Researcher: The target is the phytocyanin domain of Arabidopsis thaliana early nodulin-like protein 18: KNYTVGESTGWFDIQERPSANYQKWADSKSFSLGDFLIFNTDSNHSVVQTYDFKTYKDCDYDNNENNDTTEWSAANPSATSPVPVSISVPLVKEGSNYFFSGNYDGEQCKFGQHFMINVTH

The starting antibody Fv, with heavy (HC) and light (LC) chains each numbered sequentially, is: VH: EVQLVQSGAEVKKPGASVKVSCKASGYNALKSIIHWVRQAPGQGLEWIGGILPSLGVTIYRRKFQGRVTMTADTSTSTVYMELSSLRSEDTAVYYCARYSYDTSIYWGQGTLVTVSS VL: DVQVTQSPSSLSASVGDRVTITCRSSQSLSRSGRKIYLSWYLHKPGKAPQLLIYEDSKRASGVPDRFSGSGSGTDFTLTISSLQPEDFATYYCMQELTIRGTFGQGTKVEIK

Here is the predicted structure of the unmutated complex.
């Protein structure tokens, strides 16, 4: 019931993992209510979940007009070195669930750090 | 080894557009972001934007948003930068570049664009 | 947006001099694995920019040992230990942490 996003690639942007393809990973899996997504990443990467397609399509990490968007981890660039983090996200709503990075004003989302899944049951 | 070869110099009038090409050769030459950088006379290097040809996604410096368009033709291994509504301040040498990880940095030879009335 | 600021904007030096150029970033340029996304370029009129240093301190292929880079998350230094005639040029730092890469203002190294 735990799915590791990207497997050994982890959750990173094109600058660090140029060959990552999160949608291809997601398309190979089947997701049910009560499953968990595990994001293995670091403190410089954000994990944003939304149920709103326009928010996802526009990489609009600040938009929560309908309480459809959750920021599970927010990147906060600093002078200190990034530290490893592991973020567990429960799948609690059927239908389309969208995940993306808010890093660098949505730049990393635009360049491929995003995926969508369909949750059944 | 990657090589980036750009189109030749252009002379344009204010208000016109210019489209500079950058032909990439070498294995996987367009599998990375291709950036465009310019240098106007007496000025420093200025990043204009970039394109990832495999996804067709672009990103532009904000001051160029609305005037620049970057495209790619993967069948000919060529990327393009088009700059519209040209002004005299756009006179510069324009470079395409690939900033790959692992030391594989490649720059085109540059294309002089002159905007004069 | 990540900004990088160079100092000085220009300097005059003689062949054989030790030259130091600094670059300061508005935020840390580190990522996981301790990579530092700061590069140094040499640029002469009429030529494409030439990479000297990548990842803060690694010399690019073919770059002489007199060029060295050092630094930490936000503060970086390019050093030319003994300036040669071919080193009179403009030097740029560039951050590559973000896809919207940014160059420093440049440091022109001129003959005294």
């Amino acid at each position: 019931k735990n799915y590791t996003v990207g497997e050994s690639t982890g959750w990173f942007d094109i600058q660090e993992r140029p060959s990552a393809n999160y949608q291809k990973w997601a398309d190979s899996k089947s997701f049910s209510l009560g499953d968990f997504l595990i994001f293995n990443t670091d403190s410089n990467h954000s994990v944003v979940q939304t149920y709103d397609f326009k928010t996802y399509k526009d990489c609009d990490y600040d938009n929560n007009e309908n309480n459809d968007t959750t920021e599970w981890s927010a990147a906060n660039p600093s002078a200190t070195s990034p530290v490893p983090v592991s973020i567990s996200v429960p799948l609690v709503k059927e239908g389309s669930n969208y995940f993306f990075s808010g890093n660098y004003d949505g730049e990393q989302c635009k360049f491929g750090q995003h995926f969508m899944i369909n949750v059944t049951h | 080894e990657v090589q980036l070869v750009q189109s030749g110099a252009e002379v344009k009038k204010p208000g016109a557009s210019v489209k500079v090409s950058c032909k990439a050769s070498g294995y996987n030459a367009l599998k990375s972001i291709i950036h465009w950088v310019r240098q106007a006379p007496g000025q420093g290097l200025e990043w204009i934007g970039g394109i990832l040809p495999s996804l067709g996604v672009t990103i532009y410096r904000r001051k160029f948003q609305g005037r620049v368009t970057m495209t790619a033709d993967t069948s000919t291994s060529t990327v393009y930068m088009e700059l519209s509504s040209l002004r005299s301040e756009d006179t510069a040498v324009y470079y395409c570049a690939r900033y790959s990880y692992d030391t594989s940095i490649y720059w085109g030879q540059g294309t002089l664009v002159t905007v004069s009335s | 947006d990540v900004q990088v600021t160079q100092s000085p904007s220009s300097l005059s030096a003689s062949v054989g001099d030790r030259v130091t150029i600094t670059c300061r970033s508005s935020q840390s340029l580190s990522r996981s694995g301790r990579k530092i996304y700061l590069s140094w370029y040499l640029h002469k009129p009429g030529k494409a920019p030439q990479l000297l240093i990548y990842e803060d301190s690694k010399r690019a292929s073919g770059v002489p040992d007199r060029f060295s880079g050092s630094g930490s998350g936000t503060d970086f230094t390019l050093t030319i230990s003994s300036l040669q005639p071919e080193d009179f040029a403009t030097y740029y730092c560039m951050q590559e942490l973000t896809i919207r890469g940014t160059f420093g203002q440049g440091t022109k190294v001129e003959i005294k």

Modeller: Every structure and every verdict on binding here comes from computation, not from experiment.

Researcher: What do HC Ile33His, LC Glu96Ser and LC Arg100Lys do?

Modeller: Together they are predicted to be severely damaging. In the starting antibody, which stays the parent sequence, HC Ile33 in CDR-H1 rests against target Phe111. In CDR-L3, the LC Glu96 backbone hydrogen-bonds to target Gln15, and LC Arg100 makes a salt bridge and a backbone hydrogen bond with target Glu107. The new design cannot be placed reliably, so which interaction suffers is unclear.

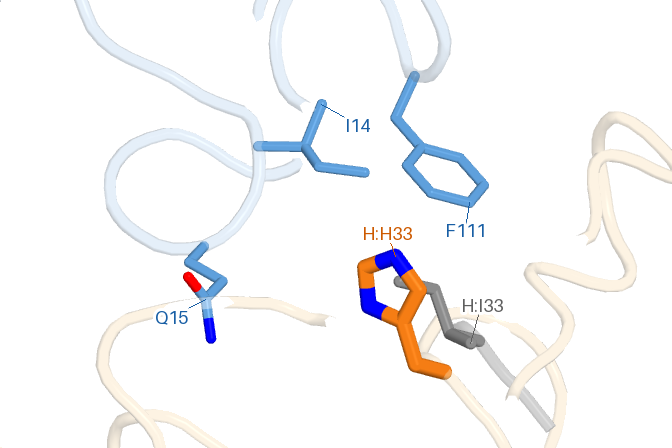
HC Ile33His is shown near target Ile14, Gln15 and Phe111, with the old side chain gray, the new one orange and target residues blue. The close-ups each come from a single predicted structure, whose polar contacts are dashed; the description keeps to bonds found in a majority of the models.

Researcher: What about HC Val57Met in CDR-H2 with LC Ser30Tyr in CDR-L1?

Modeller: The pair is predicted to be tolerated, without benefit, and is not kept. Methionine retains valine's contact with target Phe111 and also reaches Lys110. Tyrosine preserves the backbone hydrogen bond to target Asn44 and adds contact with Thr80 and Ser81. Covering more surface need not improve a design.

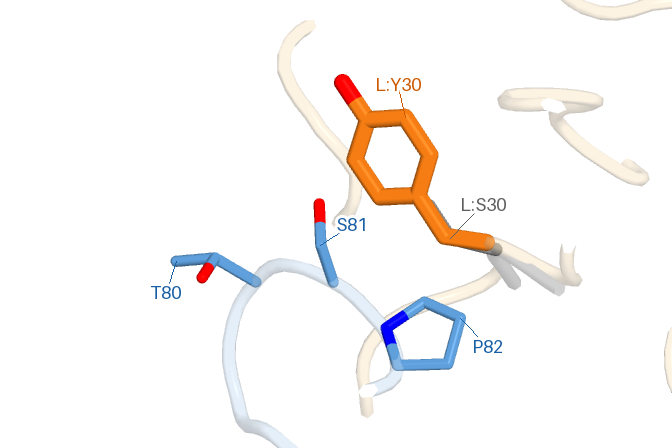
LC Ser30Tyr appears beside target Thr80, Ser81 and Pro82.

Researcher: And HC Tyr99Gln in CDR-H3 with LC Gly33Ser in CDR-L1?

Modeller: These are expected to make little difference, so the parent sequence stands. Neither original residue has a steady contact, and the glutamine and serine only graze target Gln15 and Pro82, respectively.

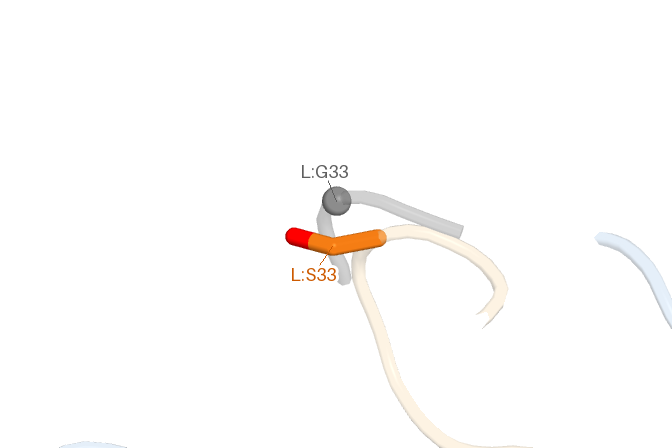
LC Gly33Ser is shown with no target residue near enough to draw.

Researcher: How do HC Thr58Tyr and LC Ile99His fare?

Modeller: They are expected to hurt. In the parent sequence, the HC Thr58 backbone hydrogen-bonds to target Lys110, while LC Ile99 nestles against target Gln15, Glu107 and Phe111. A polar ring may fit that partly hydrophobic site poorly, but the new complex is too uncertain to show it.

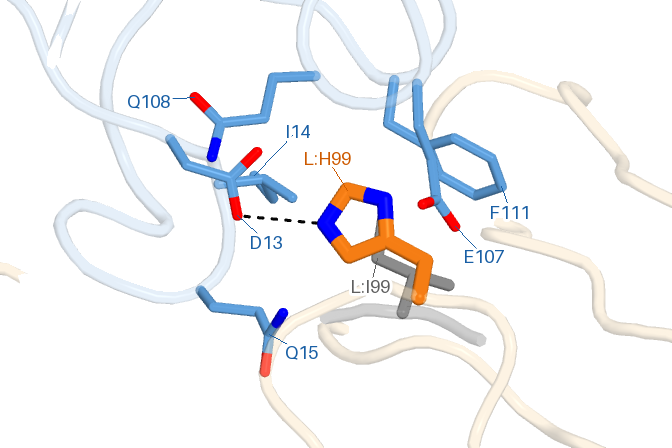
LC Ile99His is drawn with target residues including Gln15, Glu107 and Phe111.

Researcher: What happens with LC Arg31Asn and LC Thr98Lys?

Modeller: This design is predicted to be damaging. Arginine's salt bridge to target Asp13 gives way to a hydrogen bond from asparagine to target Glu16. Lysine touches target Tyr104 as threonine does, but neighbouring LC Ile99 loses its backbone bond to target Glu107. Removing a positive charge beside two acidic residues is a plausible cost.

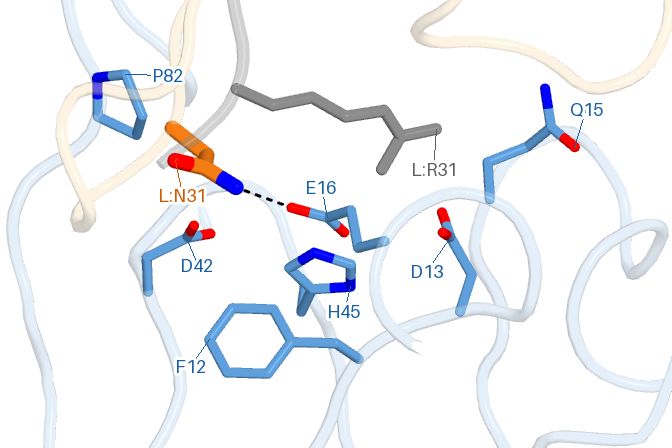
LC Arg31Asn appears with target residues including Asp13, Glu16 and Asp42.

Researcher: What of LC Thr98Asn with LC Ile99Met?

Modeller: That combination is expected to hurt. Asparagine stays against target Tyr104 and adds hydrogen bonds to Glu107 and Gln108. Methionine keeps target Gln15 and Phe111 but loses isoleucine's contacts with Glu107. The antibody shifts, and the salt bridge from LC Arg31 to target Asp13 disappears, so the new bonds apparently fail to repay the losses.

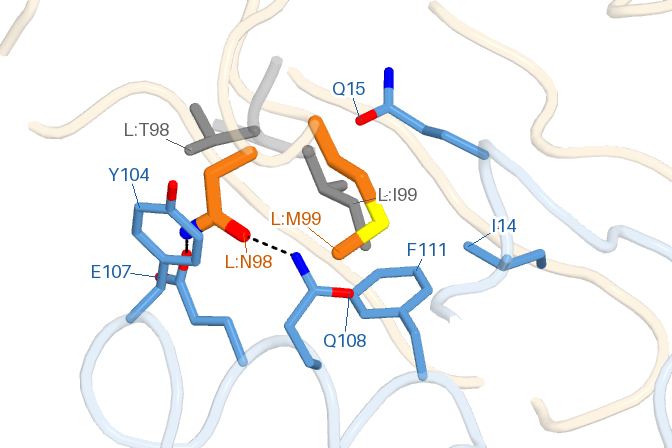
LC Thr98Asn and LC Ile99Met are shown near target Gln15, Tyr104, Glu107, Gln108 and Phe111.

Researcher: How about HC Thr58Gln and LC Ser28Ile?

Modeller: They are predicted to be tolerated, but bring no gain and are left behind. Glutamine keeps the hydrogen bond to target Lys110, understandably, since the backbone makes it. LC position 28 simply trades target Ala79 for Thr80.

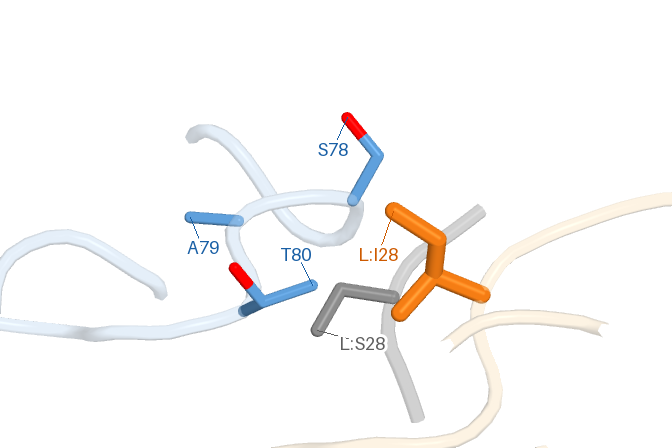
LC Ser28Ile sits beside target Ser78, Ala79 and Thr80.

Researcher: What do HC Tyr101Gly and LC Ser30Leu do?

Modeller: They are expected to help, and both enter the parent sequence. Glycine gives up tyrosine's contacts with target Gln15, Glu16 and Pro18. Leucine loses the backbone bond to target Asn44 and only brushes that residue and the Ala79 to Pro82 loop. Those local contacts do not explain the gain. Elsewhere, LC Ile99 lets go of target Glu107, but HC Ile33, Leu55 and Val57 gain contacts with target Ile14, Phe111 and Lys110, respectively, so the heavy chain may settle more snugly.

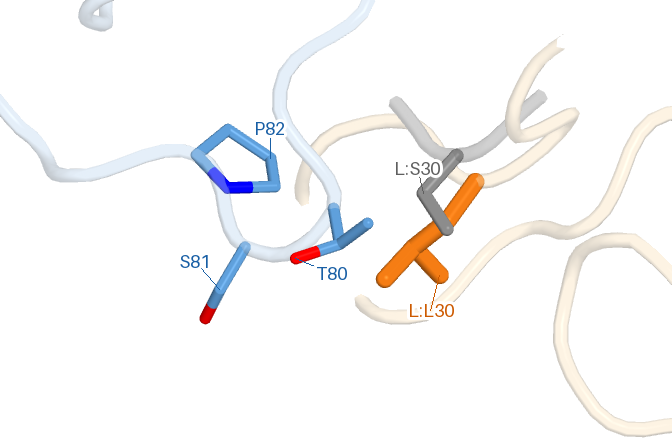
LC Ser30Leu is drawn with target Thr80, Ser81 and Pro82.

Researcher: And LC Leu97Lys with LC Thr98Gln?

Modeller: These are predicted to be damaging. Lysine makes a backbone hydrogen bond to target Gln15, which leucine only skims, and glutamine keeps threonine's contact with target Tyr104. However, the three heavy-chain contacts just gained all vanish, which may outweigh the new bond.

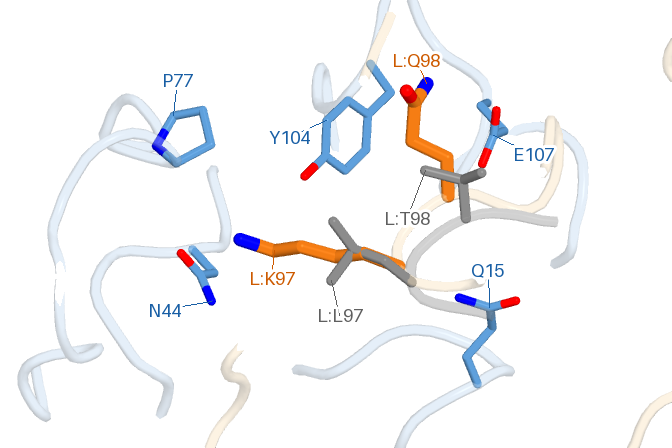
LC Leu97Lys and LC Thr98Gln appear with target residues including Gln15 and Tyr104.

Researcher: What is the outlook for LC Ser28Phe and LC Arg100Lys?

Modeller: The pair is expected to hurt. Phenylalanine extends serine's contact with target Thr80 to Ser81. Lysine, though still positive, makes only a backbone hydrogen bond to target Glu107, where arginine forms a salt bridge. Several heavy-chain contacts with target Ile14 and Phe111 also go, so the cost could arise in either place.

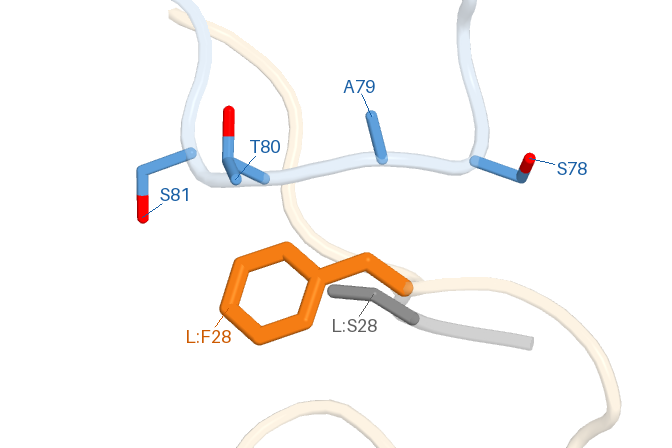
LC Ser28Phe lies alongside target Ser78, Ala79, Thr80 and Ser81.

Researcher: What about HC Val57Ala and HC Thr58Asp?

Modeller: They are predicted to be slightly advantageous and are carried forward. The smaller alanine keeps target Phe111 but no longer reaches Lys110. Aspartate retains the backbone bond to that lysine, and its negative charge may suit the spot. LC Ile99 and Arg100 regain backbone bonds to target Glu107, although the arginine's salt bridge to it is lost.

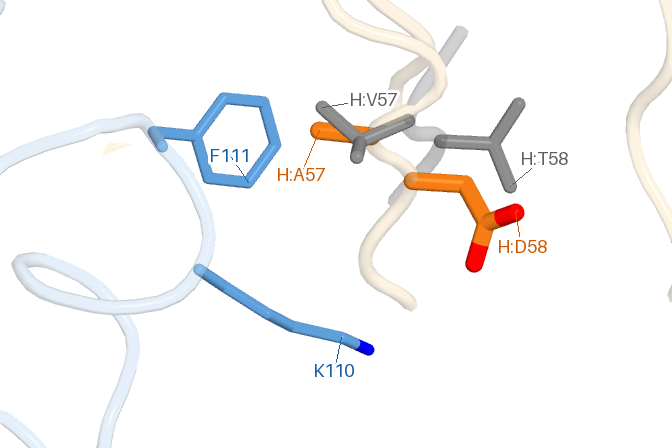
HC Val57Ala and HC Thr58Asp are shown with target Lys110 and Phe111.

Researcher: Suppose HC Tyr99Gln and LC Gly33Ser return, together with LC Gly101Arg?

Modeller: That is expected to help a little, and all three join the parent sequence. None of the old residues has a steady contact. The glutamine still has none, while the serine grazes target Glu16 and the arginine target Gln15. LC Leu97 gains a backbone bond to target Gln15, suggesting an indirect benefit. The first two changes are neutral on an earlier parent sequence, which hints at a role for the arginine without isolating it.

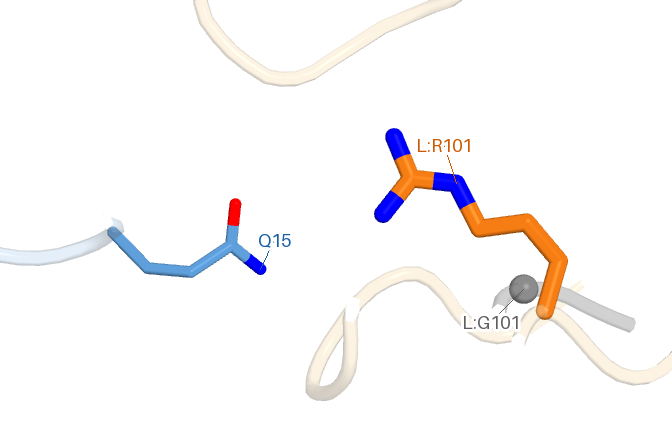
LC Gly101Arg is drawn near target Gln15.

Researcher: How do HC Ser100Asp and LC Arg31Phe compare?

Modeller: They are predicted to be damaging. HC position 100 has no steady contact either way. LC Arg31 now forms salt bridges with both target Asp13 and Glu16, whereas phenylalanine lies against target Glu16, Asn44 and His45 with no charge to offer. The missing bridges are the likely cost.

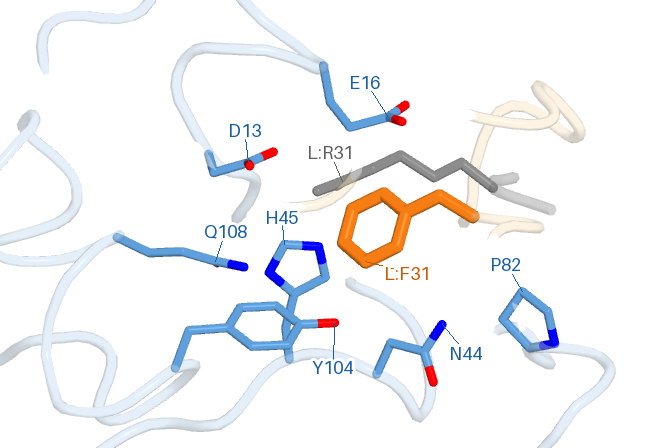
LC Arg31Phe appears among target residues including Asp13, Glu16, Asn44 and His45.

Researcher: And HC Ile59His with LC Arg31Tyr?

Modeller: This design is expected to hurt badly. It replaces a CDR-H2 isoleucine that rests on target Glu107 and Phe111, and removes the charge paired with target Asp13 and Glu16. No trustworthy arrangement of the complex emerges, so the new contacts are unknown.

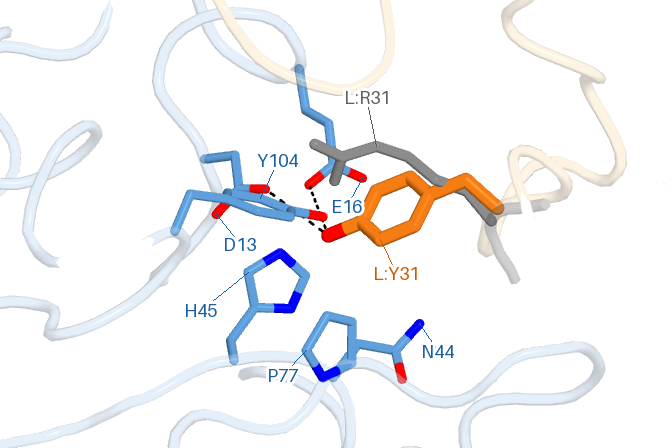
LC Arg31Tyr is shown near target Asp13, Glu16 and Asn44, with the old binder overlaid on the new pose.

Researcher: What happens with HC Asn28Ser, HC Lys31Asp and LC Arg31Phe?

Modeller: The trio is predicted to be damaging. Neither CDR-H1 position has a steady contact before or after. Phenylalanine touches target Glu16, Asn44, His45 and Tyr104, and its backbone bonds to Asn44, but arginine's salt bridges are gone again. So is the bridge from framework residue HC Arg62 to target Asp105. Aromatic contact seems a poor substitute for charge pairing here.

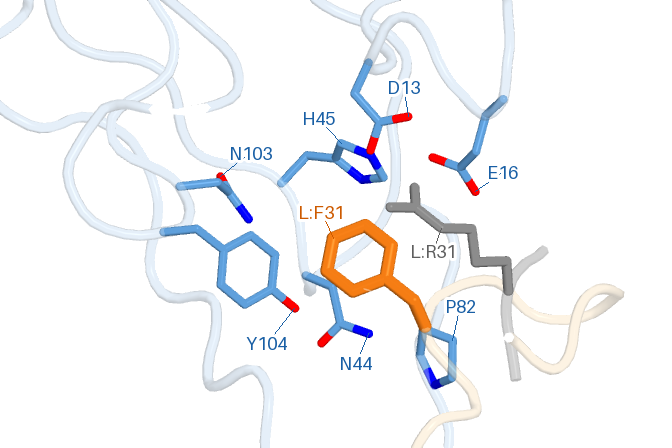
LC Arg31Phe is drawn with target residues including Asp13, Glu16, Asn44 and Tyr104.

Researcher: What about HC Ile59His with LC Gln27Lys?

Modeller: Those are predicted to be very damaging. Histidine keeps isoleucine's contacts with target Glu107 and Phe111 and adds a hydrogen bond to Lys110. Where glutamine only skims target Pro77 and Tyr104, lysine leans on Tyr104 and bonds to Asn76. LC Ser28 loses its hold on target Thr80, but the contacts hardly explain so large a drop. Both designs with this histidine fare very poorly, perhaps because burying a polar ring is costly.

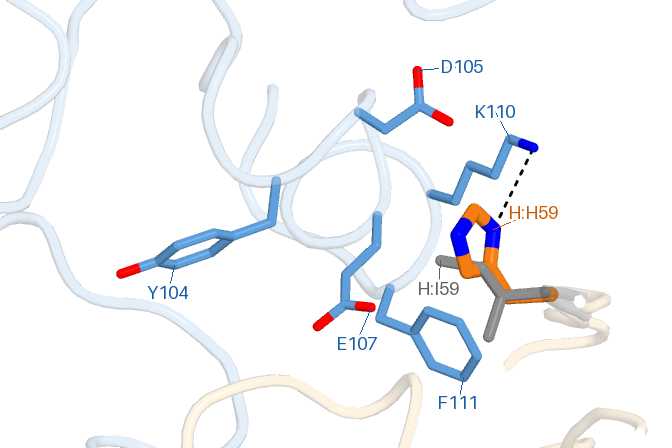
HC Ile59His appears with target Tyr104, Asp105, Glu107, Lys110 and Phe111.

Researcher: How do LC Thr98Leu and LC Ile99Ser fare?

Modeller: They are expected to hurt greatly. Leucine spreads beyond target Tyr104 to Asp13, Glu107 and Gln108, with a backbone bond to Gln15. Serine hydrogen-bonds to target Glu107 and still touches Phe111, but lacks isoleucine's packing against Gln15 and Glu107. The pair may put a greasy group among polar residues while removing hydrophobic bulk where it is useful.

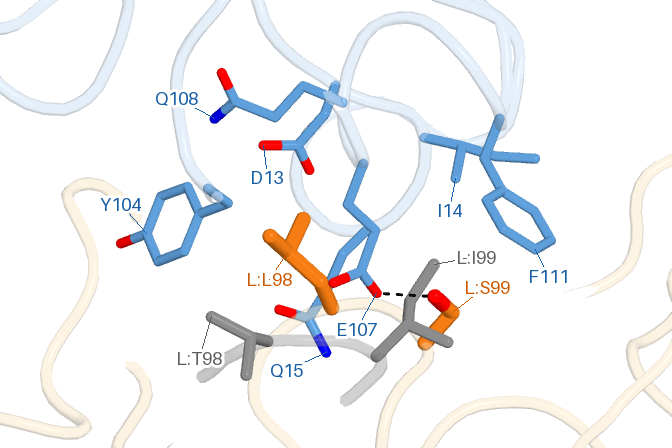
LC Thr98Leu and LC Ile99Ser are shown with target residues including Gln15, Tyr104, Glu107 and Phe111.

Researcher: What do HC Leu30Tyr, LC Tyr37Val and LC Arg100Pro do?

Modeller: They are predicted to be severely damaging. In the parent sequence, HC Leu30 has no steady contact and LC Tyr37 only grazes target Gln15. LC Arg100, however, forms a salt bridge with target Asp105 and hydrogen bonds with Tyr104 and Glu107. Proline removes both its charge and its backbone NH, making that change the main suspect, though the new complex cannot be modelled with confidence.

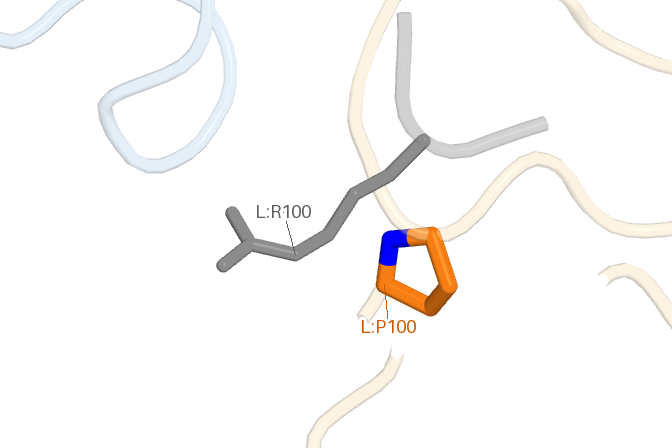
LC Arg100Pro is shown with the old binder overlaid on the new pose and no target residue near enough to draw.

Researcher: Which design is best overall?

Modeller: It carries HC Val57Ala, Thr58Asp, Tyr99Gln and Tyr101Gly, plus LC Ser30Leu, Gly33Ser and Gly101Arg. It is predicted to bind far better than the start, with moderate confidence in the modelled interface: VH: EVQLVQSGAEVKKPGASVKVSCKASGYNALKSIIHWVRQAPGQGLEWIGGILPSLGADIYRRKFQGRVTMTADTSTSTVYMELSSLRSEDTAVYYCARQSGDTSIYWGQGTLVTVSS VL: DVQVTQSPSSLSASVGDRVTITCRSSQSLLRSSRKIYLSWYLHKPGKAPQLLIYEDSKRASGVPDRFSGSGSGTDFTLTISSLQPEDFATYYCMQELTIRRTFGQGTKVEIK

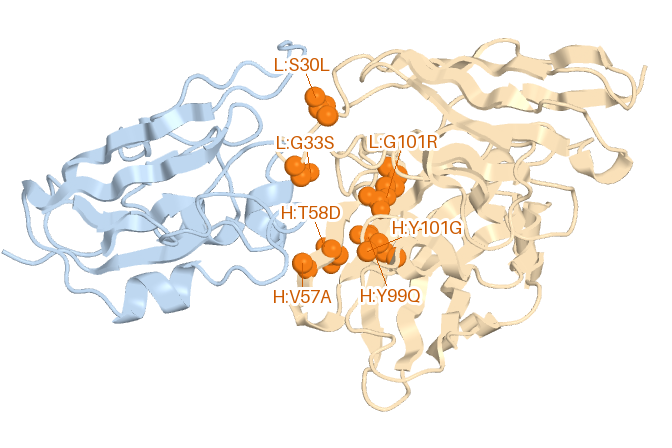
The whole final complex shows the target in pale blue, the binder in pale orange and side chains that differ from the start as orange spheres.

Researcher: What does this target want from a binder?

Modeller: The predictions favor aliphatic side chains around target Phe111, supplied by HC Ile33, Leu52, Leu55, Ala57 and Ile59 and by LC Ile99. They favor arginines facing the acidic residues: LC Arg31 at target Asp13 and Glu16, and LC Arg100 and HC Arg62 at target Asp105. They also favor keeping the small LC Thr98 against target Tyr104, with the CDR-L3 backbone bonding to target Gln15 and Glu107. HC positions 57 and 58 and LC position 30 accept more variety.

Because the changes come in groups, each single-residue preference is an inference. With that caution, the predictions argue against histidine at HC position 59, an uncharged residue at LC position 31, and replacing LC Thr98, Ile99 or Arg100, even when the replacement adds contacts.